# Fitting a nanobody to dUTP diphosphatase

A glutamate projects from a helix of dUTP diphosphatase, placing a negative charge beside a nonpolar patch of leucine and isoleucine. This is the site our nanobody covers. Every structure here is a computed model of the complex, and every outcome is a prediction drawn from such models, not a measurement.

Target sequence: MNLKKIFEKQLILDEAIFNRSKKIHNIHSFDEIKRLTIIALIIELGEFMNEIETFKYWKKTRKDNKSKILDELADVLHFATSWAIRKNIDSNIKPVIYSEDPNEQFIEIMKWVNKWFDEDTKENIKYTIELIFGLASMVGFNDEEIEDSYMKKNQINFKRIIENY

Starting nanobody: QVQLVESGGGLVRTGGSLRLSCAASGSIYRLRMFKWYRQAPGLQREWIATIVSDETTEYASSVEGRFTGSRENEETVYLYLNNLEPEDTAVYYCEVIDPRTWEYYWGQGTQVTVSS

Co-folded model of the target and the binder:
Amino acid sequence: MNLKKIFEKQLILDEAIFNRSKKIHNIHSFDEIKRLTIIALIIELGEFMNEIETFKYWKKTRKDNKSKILDELADVLHFATSWAIRKNIDSNIKPVIYSEDPNEQFIEIMKWVNKWFDEDTKENIKYTIELIFGLASMVGFNDEEIEDSYMKKNQINFKRIIENY
Amino acid sequence: QVQLVESGGGLVRTGGSLRLSCAASGSIYRLRMFKWYRQAPGLQREWIATIVSDETTEYASSVEGRFTGSRENEETVYLYLNNLEPEDTAVYYCEVIDPRTWEYYWGQGTQVTVSS
């Protein structure tokens, strides 16, 4: 998937968020908040998986919640692409499927994102993002659906920042 | 270290057009955000445009529809000023943001003067 437009929009949003953070919390650098952004990504990954529902062994059927799954993926992409921009990662991302079982794919994602706390290398971040897109491909989303959902969420998030949220 | 040079200012009649340019040297990162600001005499500096690419631009309401930004390459952006009015008279500044560090760099400015 080509993330060029997503990176450009995320860059504008990140700058707005950073300027608000400077005013409200007296934050002077990204290094002060970078671990918090990893926490936020982990939380959004959990919400994404919660809508995918494959780990819910007690449910007989899953509801069709495609728009909700896309909405949670957009939140994941907010934090993931913010990191990709910082690490100068190329905007062409190829999905990586570690396992055909979505639950095992998610476990692998969580193993790799946890490494970011101590090893935030370009390679670790790129691979984590490739795994995330691998999971998204298993759910059956195409590039246009992902981009459209991201752009809607980006606009909502930008409005919240402007309104002193 | 990033250095910025604005150019293309000058004296123009009401209704006229100008093309401003901003050249940033010392490219340490491909994806950069350029902003244009202006400062009229006795007024505060005003944001007028943000340029990330030809496809990703934003404008202040005061200039939307009259001003158009474009990106020539990784180092250079343009601002096309159309249908200029005396109220557009100002020093125009370019700013670039390094997304890796969130460091901001400013140019010296270029004067635009619109006569009636």

Numbering runs sequentially along each chain, not by an antibody scheme. That glutamate, target E15, initially meets binder M33 and K35 in CDR1 and W102 and Y104 in CDR3, while CDR2 lies over target E8 and I12. Each step mutates the baseline, the best nanobody so far.

## Step 1

What does V52→P/Y104→L do to the starting design?

It ranks far lower, so the baseline stays. Binder V52 normally rests against target E8 and I12, and binder Y104 hydrogen-bonds to target E15 and N19. The variant cannot be placed reliably. Proline may distort CDR2, and leucine cannot form those hydrogen bonds, but neither effect is isolated.

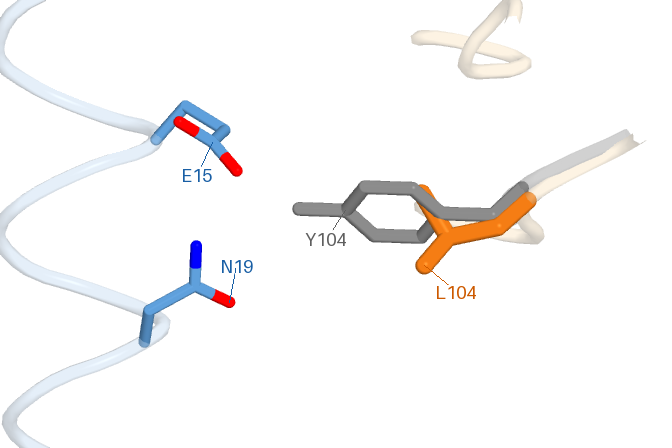
Y104→L overlaid on the earlier pose near target E15 and N19, with the old side chain gray, the new one orange and target residues blue. In every panel, a dashed line is a polar contact in that particular model; the description keeps to bonds found in a majority of the models.

## Step 2

How does M33→H/S53→Y fare?

Predicted affinity is much lower, and the pair is dropped. In the baseline, M33 contacts target L11, I12 and E15, while S53 hydrogen-bonds to target E8. With no trustworthy model of the variant, we can only infer that histidine is too polar or tyrosine too bulky.

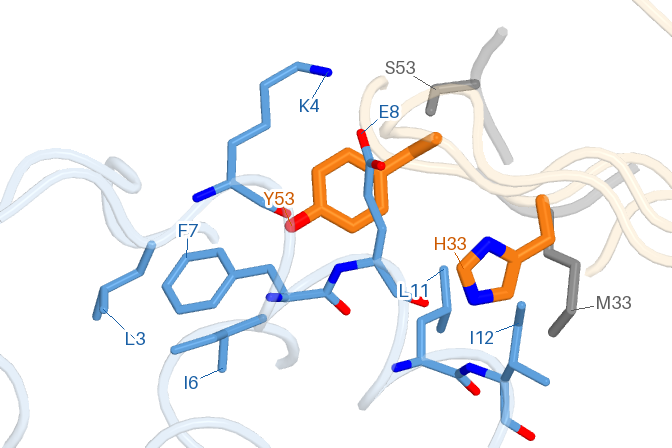
M33→H/S53→Y superimposed on the earlier pose, near target F7, E8, L11 and I12.

## Step 3

What about M33→V alone?

It underperforms in silico, so methionine stays. Valine keeps target L11 but misses I12 and E15, and binder L31 loses target F7 and I85. Nonpolar character seems insufficient here without enough reach.

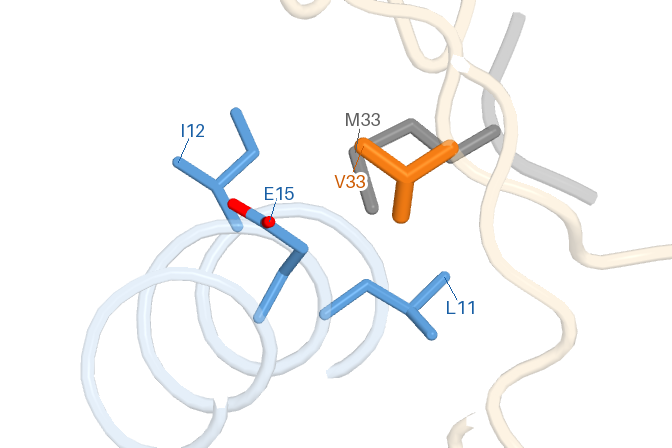
M33→V beside target L11, I12 and E15.

## Step 4

Where does the CDR1 pair Y29→K/L31→M rank?

It ranks about level with the baseline and is not adopted. Binder Y29 touches target I85 and N88 and hydrogen-bonds to the I85 backbone, whereas lysine merely grazes N88. Binder M31 keeps leucine's contacts with target F7 and L11, trading I85 for E8. These positions look adaptable, unless the two effects cancel.

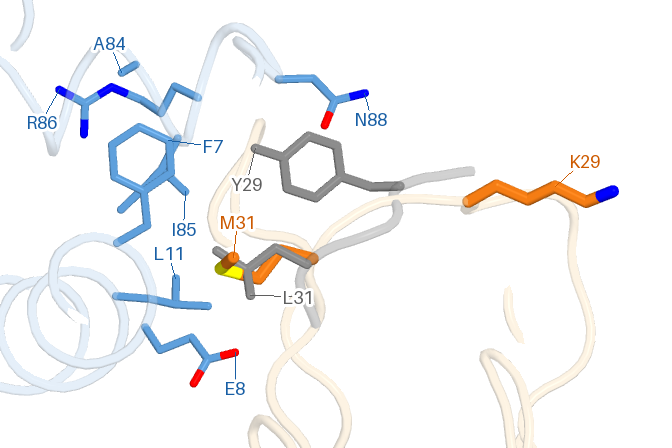
Y29→K/L31→M among target residues including F7, E8, L11, I85 and N88.

## Step 5

What follows from T50→S/V52→L in CDR2?

The pair is computed to be strongly unfavorable and is discarded. Both original side chains lie against target I12, with valine also touching E8, and the variant has no dependable placement. Serine's missing methyl may leave a gap, or leucine may crowd the helix.

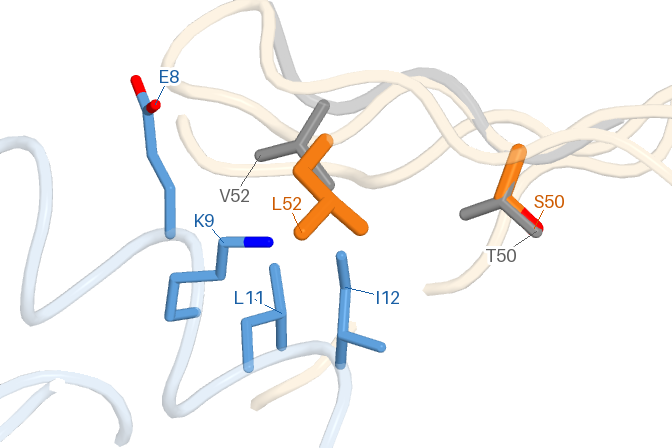
T50→S/V52→L laid onto the earlier pose, with target E8, K9, L11 and I12.

## Step 6

How does R100→F in CDR3 compare?

Predicted affinity is essentially unchanged, and arginine stays. The hydrogen bond from this position's backbone to target R86 gives way to a glancing contact. Binder Y29 loses target I85, while binder R30 gains a salt bridge to target D90, which may compensate.

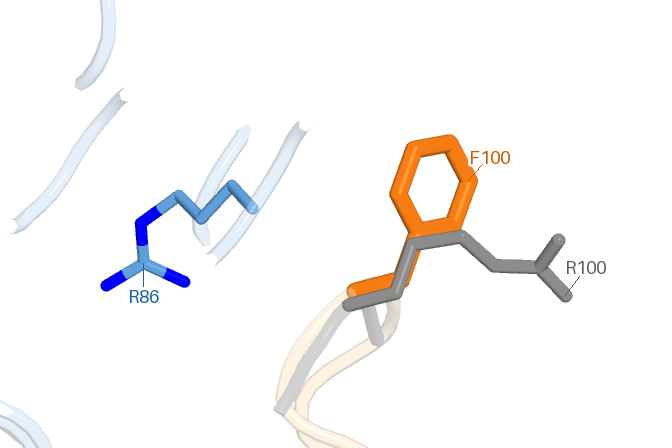
R100→F next to target R86.

## Step 7

What is the effect of K35→N?

The variant is a far poorer predicted binder, so lysine remains. Binder K35 forms a salt bridge with target E15, which the shorter, neutral asparagine scarcely reaches. Binder Y29 also loses target I85, but that happens without a net penalty in step 6, making the lost charge pair the likelier cause.

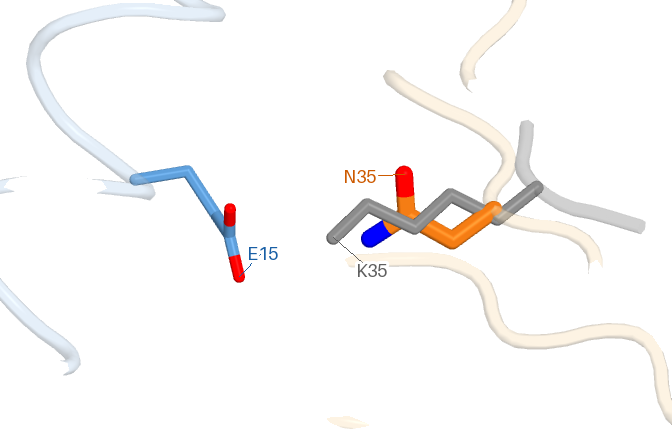
K35→N facing target E15.

## Step 8

What happens with Y104→K?

The ranking hardly moves, and the baseline is kept. Tyrosine hydrogen-bonds to target E15 and N19; lysine forms a salt bridge with E15 and retains a bond to N19. Either kind of polar partner apparently serves.

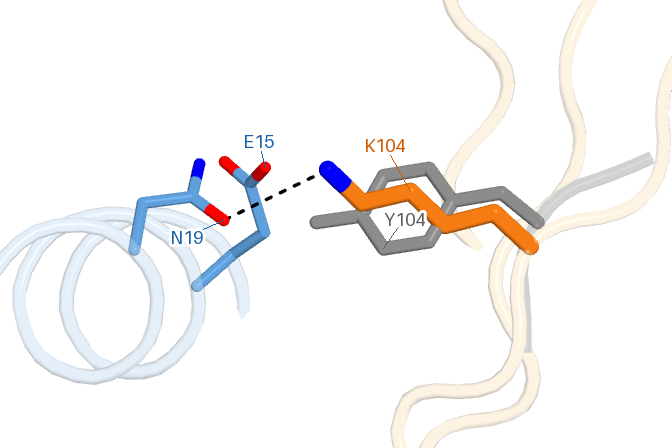
Y104→K with target E15 and N19.

## Step 9

How does M33→L/E58→L perform?

It outperforms the baseline in silico and replaces it. Unlike valine, binder L33 preserves methionine's contacts with target L11, I12 and E15. In CDR2, L58 keeps glutamate's contact with target I12 and adds target F158. Leucine plausibly suits these nonpolar neighbors better than a carboxylate does, though either mutation could supply the gain.

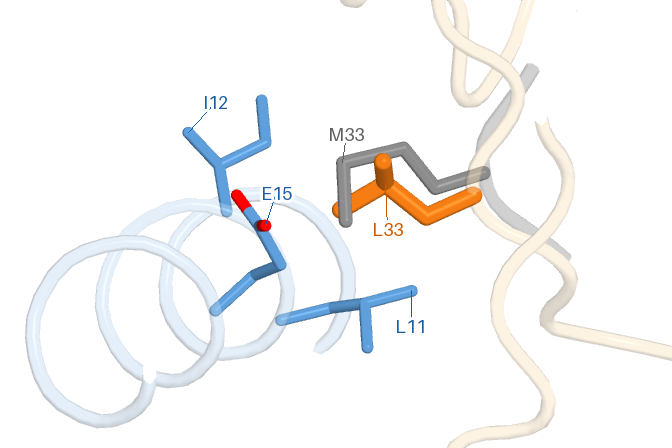
M33→L against target L11, I12 and E15.

## Step 10

What comes of K35→V/W102→Y?

Predicted affinity falls sharply, and neither mutation is kept. The baseline has K35 paired with target E15 and W102 spread across target L11, D14, E15, F18 and F30. The variant's placement is uncertain. Given step 7, removing lysine could be explanation enough, leaving tyrosine's effect unknown.

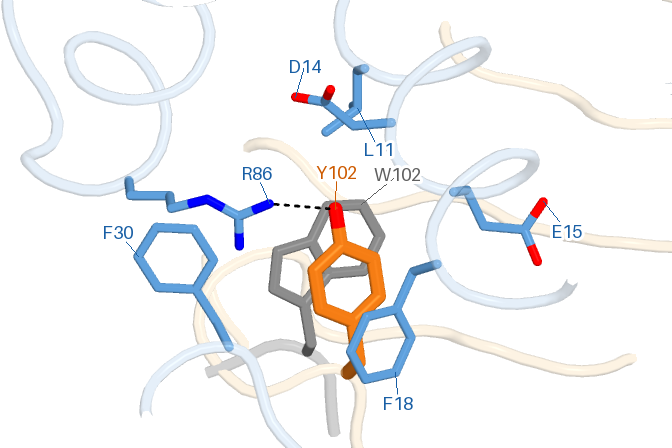
W102→Y amid target L11, D14, E15, F18, F30 and R86.

## Step 11

Where does R32→L/W102→L land?

It is a comparable predicted binder and is not carried forward. Binder R32 only brushes target L11, and its replacement makes no lasting contact. Binder L102 retains target F18 and F30 but gives up L11, D14 and E15. Tryptophan's broad footprint may therefore matter less than its size suggests.

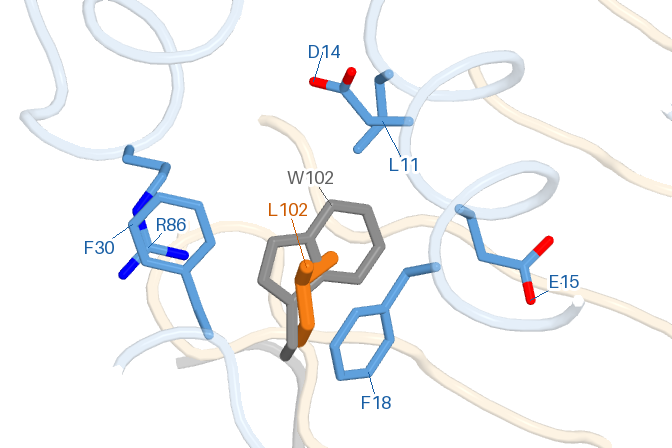
W102→L with target L11, D14, E15, F18, F30 and R86.

## Step 12

What does the charge reversal R100→E do?

It is computed to be favorable and joins the baseline. Binder R100 by now only skims target R86, whereas E100 hydrogen-bonds to it through its own backbone. A negative charge may sit more comfortably near that arginine, which would fit the lack of gain with neutral phenylalanine, although no salt bridge appears.

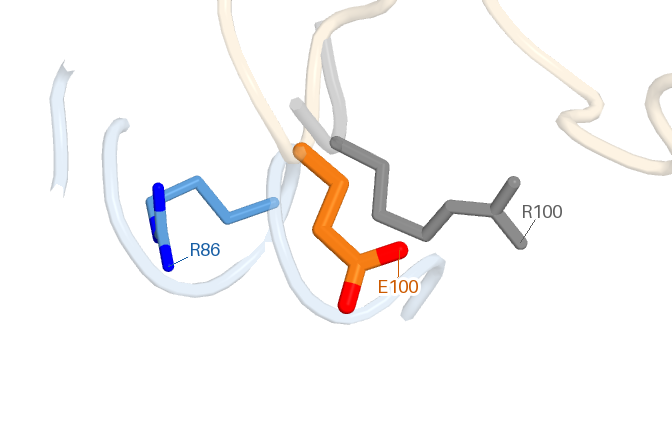
R100→E beside target R86.

## Step 13

How does Y29→F/L58→Y compare?

The pair ranks lower and is set aside. Binder F29 still touches target N88 but loses tyrosine's hydrogen bond, now to the backbone of target R86. Binder Y58 keeps target I12 and adds a hydrogen bond to target K9, while binder W102 loses target E15. These mixed changes do not single out a cause.

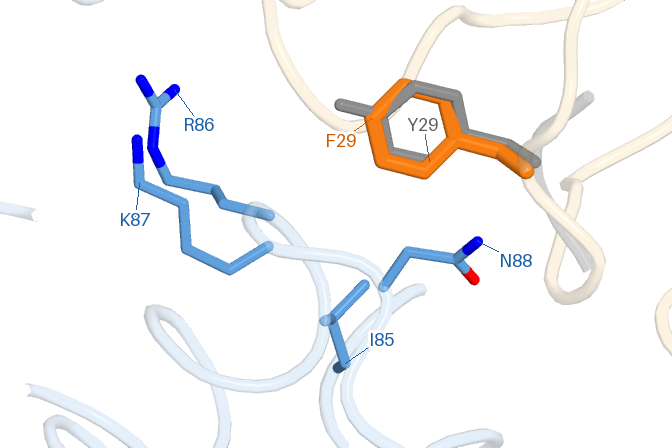
Y29→F near target I85, R86, K87 and N88.

## Step 14

What results from Y29→S/I97→L?

Predicted affinity is higher, making this the new baseline. Binder S29 gives up the bond to the target R86 backbone and only grazes N88. In CDR3, L97 touches target E15 as isoleucine does. Elsewhere, binder P99 gains target L11 and I85, and binder W102 exchanges target F30 for R86. CDR3 may settle better, but neither mutation earns sole credit. Losing the Y29 hydrogen bond, as in step 13, evidently need not lower the ranking.

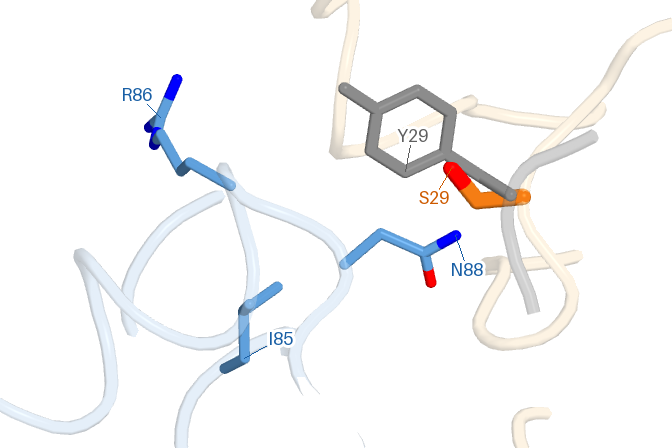
Y29→S alongside target I85, R86 and N88.

## Step 15

How does L31→I/K35→R fare?

It underperforms badly in silico, and the baseline stands. Binder R35 still forms a salt bridge with target E15. Binder I31 keeps target F7 and L11 and trades I85 for E8, just as methionine does in the neutral step 4. The contacts thus fail to explain the drop; arginine's bulk or isoleucine's branching may fit poorly.

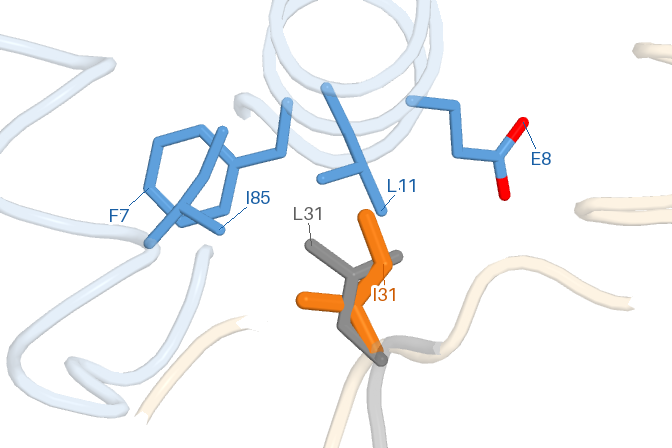
L31→I with target F7, E8, L11 and I85.

## Step 16

What does R32→Y/Y104→L do?

It yields a much poorer predicted binder and is not adopted. Binder position 32 only brushes target L11 either way. Binder L104 loses tyrosine's hydrogen bond to target E15 and just reaches K22, while binder W102 leaves target L11, D14 and E15 for F30 and I33. Steps 1 and 8 are consistent with position 104 needing a polar group, though leucine is never tested there alone.

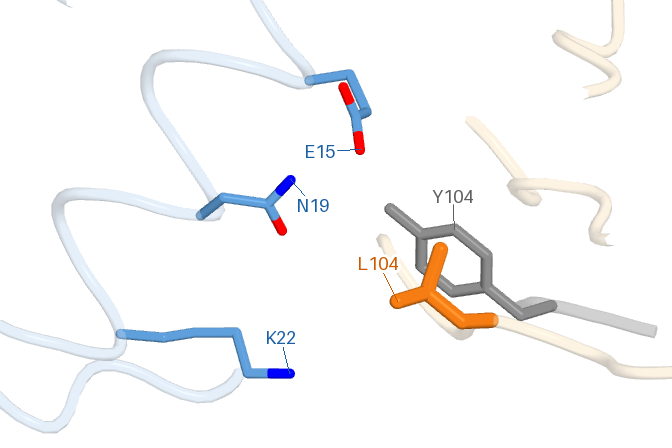
Y104→L near target E15, N19 and K22.

## What the target wants

The best design comes from step 14. It carries Y29→S/M33→L/E58→L/I97→L/R100→E and ranks far higher than the start, with a confidently modeled interface.

Final nanobody: QVQLVESGGGLVRTGGSLRLSCAASGSISRLRLFKWYRQAPGLQREWIATIVSDETTLYASSVEGRFTGSRENEETVYLYLNNLEPEDTAVYYCEVLDPETWEYYWGQGTQVTVSS

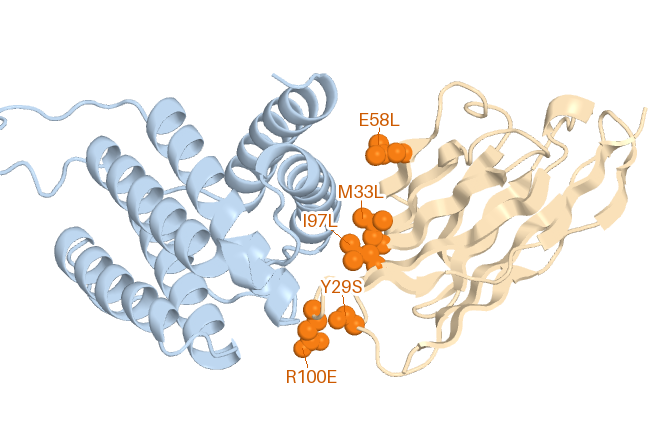
The whole final complex, with the target pale blue, the binder pale orange and side chains that differ from the start as orange spheres.

The predictions favor polar partners for target E15: lysine at binder position 35, and a hydrogen-bond donor such as tyrosine or lysine at 104. Across target L11 and I12, they favor a nonpolar side chain with enough reach at binder position 33, leucine or methionine. Leucines at binder 58 and 97 and serine at 29 belong to favorable pairs, while glutamate at 100, near target R86, helps on its own. Binder W102 covers a broad surface, though leucine appears tolerable there.

The clearest things to avoid are asparagine at binder 35 and valine at 33, each computed to be unfavorable alone. With less certainty, because the mutations come in pairs, the predictions also favor avoiding arginine or valine at 35 and leucine at 104, and keeping the compact binder residues T50, V52 and S53 over target E8 and I12.